User: The target is a DUF1816 domain-containing protein from Pleurocapsales.

Target sequence: MMTIDRSSDSSIDGKYWWVEIVTANPQCIYYFGPFQSSQEAQTMGPGYIEDLQAEGAKEIQASIKYCNPKQLTIFEGESC

Starting antibody Fv, each chain numbered sequentially: VH: EVQLVESGPALVKPTQTLTLTCSFSGFSLSERGVSLSWIRQPPGKALEWLALILHSPDSDYITYSSSLKTRLTISKDTSKSQVVLTMTNMDPVDTATYYCARSRTIPSVPGAGLDLWGRGTLVTVSS VL: QPVLTQPPSASGTPGQRVTISCSGSSSNIGRRGVSWYQQVPGTAPKLLIYGNNRRPSGVPDRFSGSKSATSASLAISGLQSEDEADYYCAARDSSLPGGWVFGGGTKLTVL

Here is the predicted structure of the unmutated complex.
Amino acid sequence: MMTIDRSSDSSIDGKYWWVEIVTANPQCIYYFGPFQSSQEAQTMGPGYIEDLQAEGAKEIQASIKYCNPKQLTIFEGESC
Amino acid sequence: EVQLVESGPALVKPTQTLTLTCSFSGFSLSERGVSLSWIRQPPGKALEWLALILHSPDSDYITYSSSLKTRLTISKDTSKSQVVLTMTNMDPVDTATYYCARSRTIPSVPGAGLDLWGRGTLVTVSS
Amino acid sequence: QPVLTQPPSASGTPGQRVTISCSGSSSNIGRRGVSWYQQVPGTAPKLLIYGNNRRPSGVPDRFSGSKSATSASLAISGLQSEDEADYYCAARDSSLPGGWVFGGGTKLTVL
């Protein structure tokens, strides 16, 4: 579980903006954030994609979600 | 205990090749998202990143400072828990304290930073 | 020449709040997280802030960070004499995939 230190809380119902990234090999779903706006998430998304590419992740697909994910990394099968 | 220790010669003559070793313990470079970098700092001056190595299932991911890439080679020996930096054609301006430092990808954290540093090793380049 | 721009010095008196700026570009701070390092003279740098505004365990909450567009700021409230050190910002840079860029450092003097 990740600890997030915030100076203020502007969220409604605990939802924030996230970059959701789905990969194959390993088969994973990642949530990067939280962000206060979709614009911020969109701006930061490419950096996360670059990091996952460097780690050897394949078939990287990213999207912006307004949500409250229960798990920030979801491994499907071949996790390390 | 998690730590990094740099080792190498304290004195190098101009034109010689510098070889530095970073010995690490308490973690593995085979863990996903774990990388080691070399950073140097000339006396009284700013930090300068040199090179990075990251384990990947197919082959290691390696990148170098663009200004120094023709002089640098980074490699690892996971059986010895070591990373090695080689820098060719040393010059007095390369006099600096050389550090190795670790970064880890932490899910949901933008830019996790260099969370573990060695104490550094001073390399003097002089005739 | 450092890629990120910091003021070369800053100062404050005990108890005051001091801010240190870090100016970058769209290839680094604009799309990557910022981290800050404290370096006491003669010692290795120590991670102070990561992910723009997060503190590692053991770093007092009087240290805080923020980011806006291509700039970042470190704030130190309740300034203490032991805060006298050099402070560096850093980020990954997309023009150097997997690479790091640092600021030139700010020498903080506690008067």

Reply: All structures and binding effects discussed here are computed predictions, not measurements.

User: What does light R32→Y in CDR-L1 do?

Reply: It is predicted to impair binding, so the starting design remains the reference. Neither version settles into a reliable pose, leaving no contacts to explain the difference.

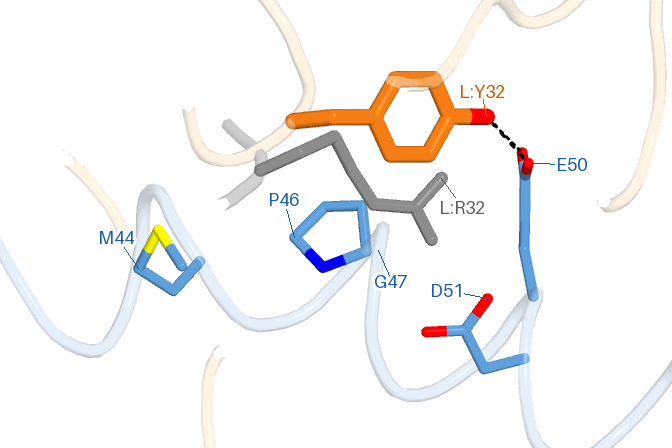
Light R32→Y, with the old side chain gray, the new one orange, and target M44, P46, G47, E50 and D51 blue. In every panel, a dashed line is a polar contact in that particular model; the text follows the consensus of the predictions, so the two can differ.

User: And heavy Y61→Q in CDR-H2?

Reply: Predicted binding is essentially unchanged, and the reference stays. With either the aromatic ring or the amide, the antibody's placement is uncertain.

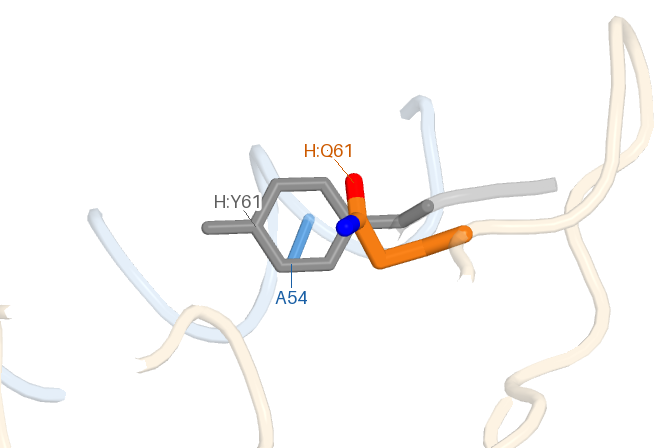
Heavy Y61→Q with target A54.

User: What about heavy S56→N, Y61→F and V109→N together?

Reply: Predicted binding is much stronger, and this candidate becomes the reference. A credible pose now appears. In CDR-H2, heavy N56 hydrogen-bonds to the backbone of target A54 and rests against target E55, while heavy F61 packs against that same alanine. Heavy N109 in CDR-H3 makes no lasting contact. An amide for the exposed backbone and a ring for the methyl group plausibly suit this helix end, but no single mutation can be credited.

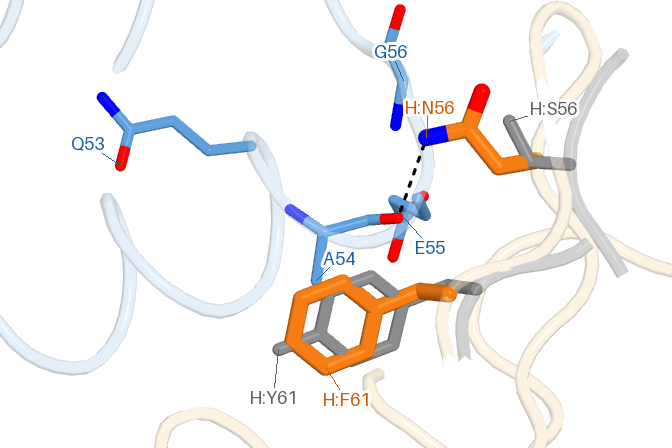
Heavy S56→N and Y61→F with target Q53, A54, E55 and G56.

User: How do heavy N56→F, heavy D58→Y and light S94→K fare?

Reply: They are expected to hurt badly and are dropped. In the reference, heavy N56 bonds to the target backbone, heavy D58 forms a salt bridge with target K58, and light S94 in CDR-L3 hydrogen-bonds to target E50. Replacing all three polar partners may be why the candidate has no dependable pose.

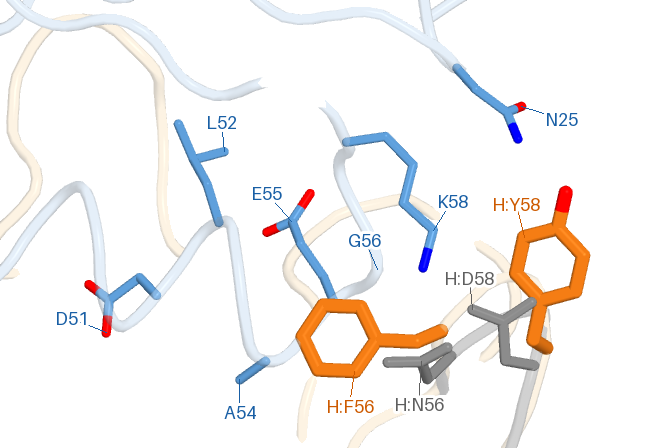
Heavy N56→F and D58→Y laid onto the reference pose, with target A54, E55 and K58.

User: What happens with light G30→L?

Reply: It is computed to be about neutral and is not adopted. Leucine at this CDR-L1 position packs against target T43, which glycine only grazes. Elsewhere, heavy P107 and P110 gain packing against target T73 and F32, respectively, while light R54 loses its hydrogen bond to the backbone of target P34. These changes may offset each other.

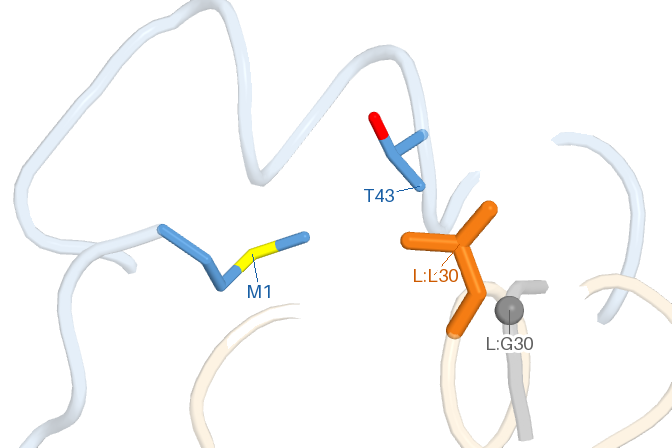
Light G30→L with target M1 and T43.

User: Suppose heavy N56→L is paired with light R32→Y?

Reply: Predicted binding is far weaker, so the reference stands. No trustworthy pose remains. Leucine's side chain cannot reproduce the hydrogen bond from heavy N56 to target A54. Light R32 lies against target G47, bonds to its backbone and forms salt bridges with target E50 and D51, an acidic pair that uncharged tyrosine probably suits poorly. Either mutation, or both, could be responsible.

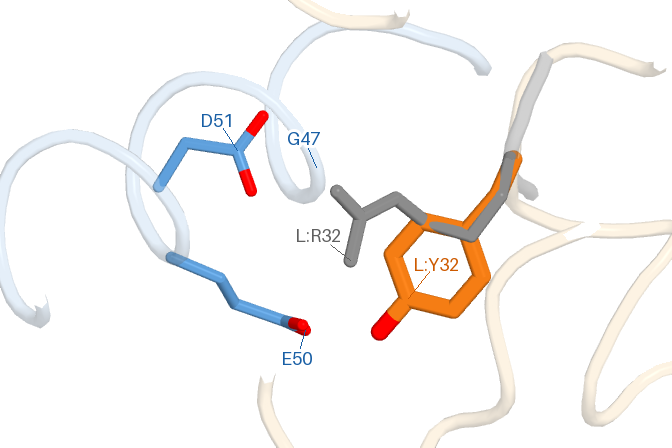
Light R32→Y laid onto the reference pose, with target G47, E50 and D51.

User: What about heavy T105→R and S108→G in CDR-H3?

Reply: This pair is predicted to improve binding and joins the reference. Heavy T105 rests against target D51, whereas the longer arginine packs against target F32 and forms a salt bridge with target E55. Heavy S108 only brushes target L72, but glycine makes backbone-to-backbone hydrogen bonds with target Y31 and G33, perhaps because its flexibility lets the loop align with the strand.

Heavy P110 also trades packing against target Y48 for a hydrogen bond from its own backbone, while light R32 and R54 lose their bonds to the backbones of target G47 and P34. The gains apparently outweigh the losses, though each mutation's share is unknown.

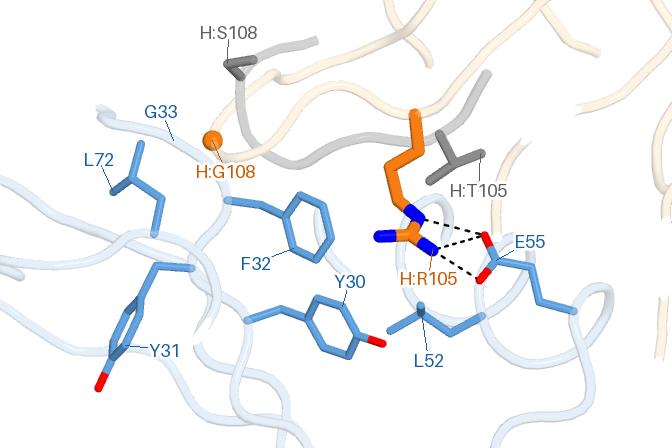
Heavy T105→R and S108→G with target Y31, F32, G33, E55 and L72.

User: How does a candidate with heavy D58→N, R105→H and G111→I compare?

Reply: It is computed to be highly unfavorable and is set aside. Its pose is unresolved. Asparagine and mostly neutral histidine would give up the salt bridges to target K58 and E55, and isoleucine adds bulk where heavy G111 just meets target Y48. Lost charge pairing and crowding are both plausible causes.

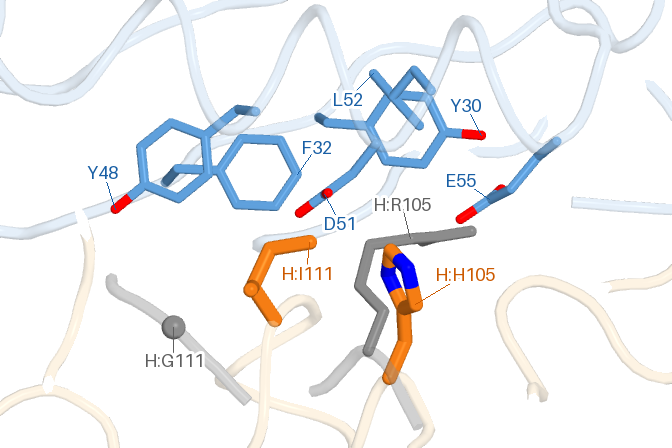
Heavy R105→H and G111→I laid onto the reference pose, with target F32, Y48 and E55.

User: And heavy G33→K, heavy P110→K and light S94→D?

Reply: These are predicted to impair binding severely, so none is kept. The antibody adopts a different pose. In CDR-H1, the backbone bond from heavy G33 to target E55 gives way to packing and hydrogen bonds between heavy K33 and target Q53 and I60. Heavy P110 contacts target F35 and Y48, but its replacement finds no stable partner. Light D94 loses serine's bond to target E50 and merely skims target M44. The new contacts seem a poor exchange for the old arrangement.

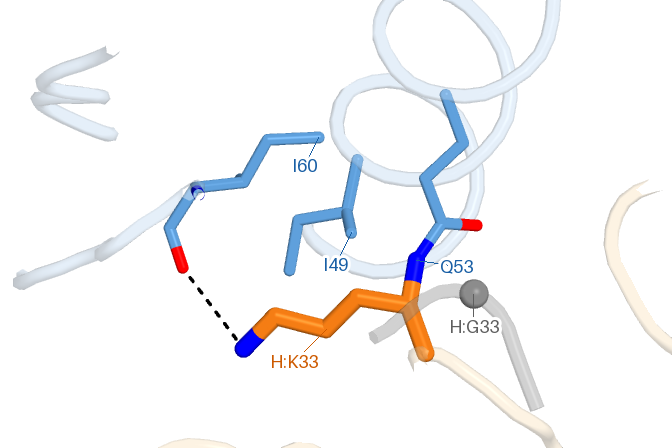
Heavy G33→K with target I49, Q53 and I60, the reference binder laid onto the candidate's pose.

User: What if light S94→D comes with light Y50→R?

Reply: Predicted binding is much weaker, and the reference holds. Light position 50, in the framework, has no persistent target contact as either residue. Light D94, however, puts a negative charge beside target E50, where serine offers a hydrogen bond. The pose shifts: light R31 gains a salt bridge to target E50, but heavy G108 and P110 lose their bonds to target Y31 and Y48, and light R32 stops packing against target G47. Repulsion is a likely contributor, though an indirect framework effect is possible.

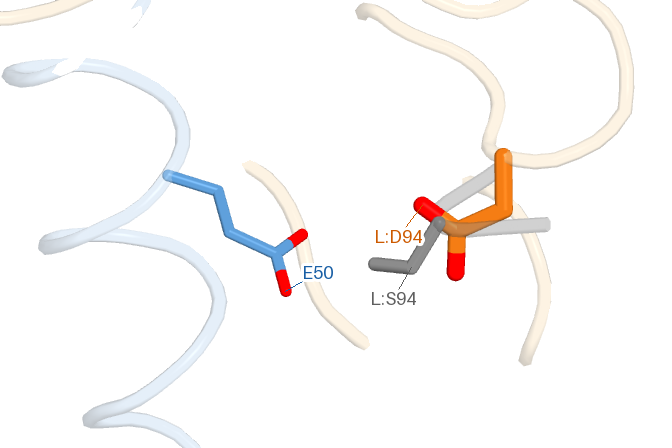
Light S94→D with target E50.

User: What does light G30→L do in the current reference?

Reply: Here it is expected to help, and it is carried forward. Leucine again turns a glancing contact with target T43 into packing, now with no contacts lost elsewhere. The light R54 bond to target P34, lost with this mutation earlier, is already absent, which may explain why the same mutation fares differently after the CDR-H3 changes.

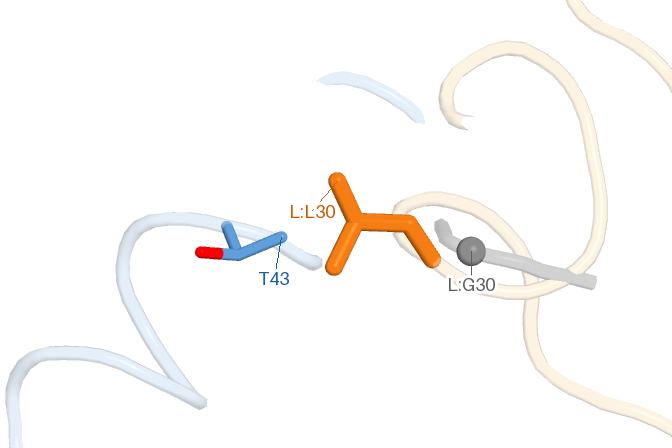
Light G30→L with target T43.

User: How about heavy P57→Y in CDR-H2?

Reply: It is computed to be unfavorable, so proline stays. Proline hardly reaches target E55, whereas tyrosine lies against target N25, P26 and G56. The added contacts do not explain the result; proline's rigidity may support the loop between heavy N56 and D58.

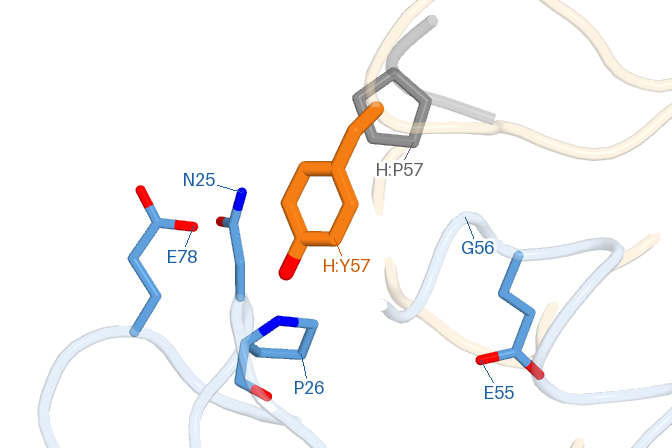
Heavy P57→Y with target N25, P26, E55 and G56.

User: What comes of heavy L54→E, heavy N109→G and light S94→I?

Reply: The combination is expected to hurt greatly and is discarded. The antibody can no longer be placed reliably. Heavy L54 in CDR-H2 packs against target A54 and E55, so glutamate would bring like charges together. Isoleucine lacks the hydroxyl that light S94 offers target E50. Heavy N109 only grazes target F32 and G33, though glycine could loosen its loop. The three effects cannot be separated.

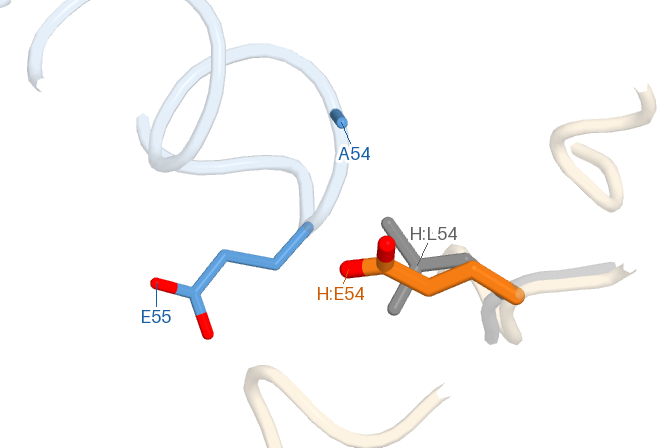
Heavy L54→E with target A54 and E55.

User: And heavy N109→F alone?

Reply: Predicted binding stays about level, and the reference keeps asparagine. Both side chains make only marginal contact with target F32 and G33, suggesting that the ring finds little extra surface to cover.

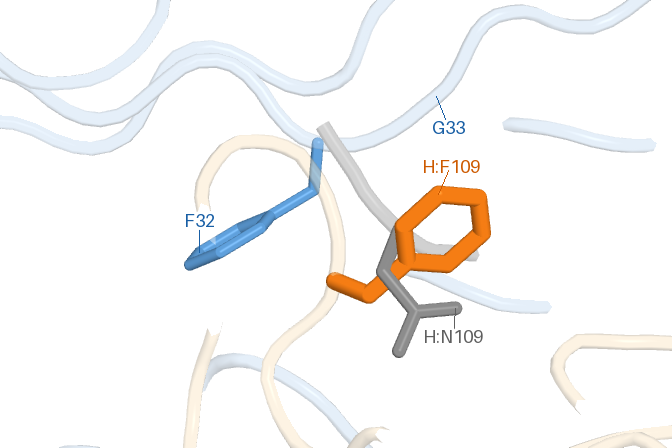
Heavy N109→F with target F32 and G33.

User: What about heavy N56→Q with light L30→F?

Reply: They are predicted to impair binding and are not retained. Glutamine keeps the backbone bond to target A54 and packs against target A54, E55 and G56, while phenylalanine still meets target T43. However, heavy G33 loses its bond to target E55, and heavy D58 its salt bridge to target K58. One or both larger side chains may nudge these partners apart.

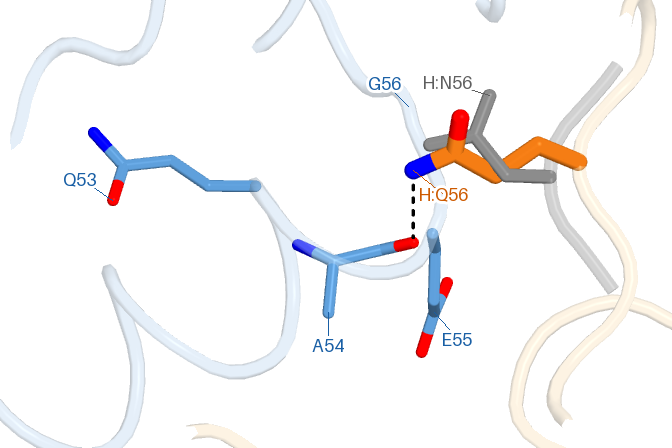
Heavy N56→Q with target Q53, A54, E55 and G56.

User: Which design is best overall?

Reply: It is the reference carrying heavy S56→N, Y61→F, T105→R, S108→G and V109→N, plus light G30→L. Its predicted binding is far stronger than the starting design's, and its interface is modelled with confidence.

Final sequence: VH: EVQLVESGPALVKPTQTLTLTCSFSGFSLSERGVSLSWIRQPPGKALEWLALILHNPDSDFITYSSSLKTRLTISKDTSKSQVVLTMTNMDPVDTATYYCARSRRIPGNPGAGLDLWGRGTLVTVSS VL: QPVLTQPPSASGTPGQRVTISCSGSSSNILRRGVSWYQQVPGTAPKLLIYGNNRRPSGVPDRFSGSKSATSASLAISGLQSEDEADYYCAARDSSLPGGWVFGGGTKLTVL

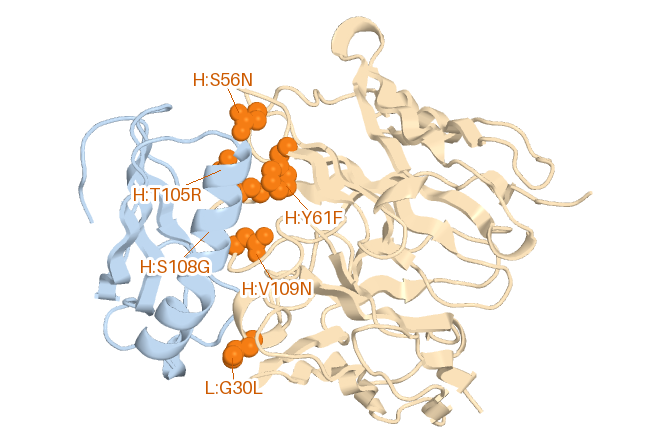
The whole final complex, with the target pale blue, the binder pale orange and side chains that differ from the start as orange spheres.

User: What does this target want from a binder?

Reply: The predictions favor positive charge along its acidic helix: light R32 facing target E50 and D51, light R92 facing target D51, and heavy R105 facing target E55. A small hydroxyl at light S94 suits target E50, while acidic heavy D58 complements target K58.

Around target A54 and E55, they favor hydrophobic heavy L54 and F61, a short amide at heavy N56, and hydrogen bonds from heavy R32 and the heavy G33 backbone. Flexible heavy G108 and a hydrogen-bonding arginine at light R54 suit the backbone around target G33. Nonpolar light L30 and heavy P107 add packing against target T43 and L72.

They disfavor tyrosine at heavy P57 or light R32. Judging only from combined mutations, they also argue against acids at heavy L54 or light S94, bulkier residues at heavy N56, and removing the salt bridges. Extra contact appears useful only when the surrounding interface accommodates it.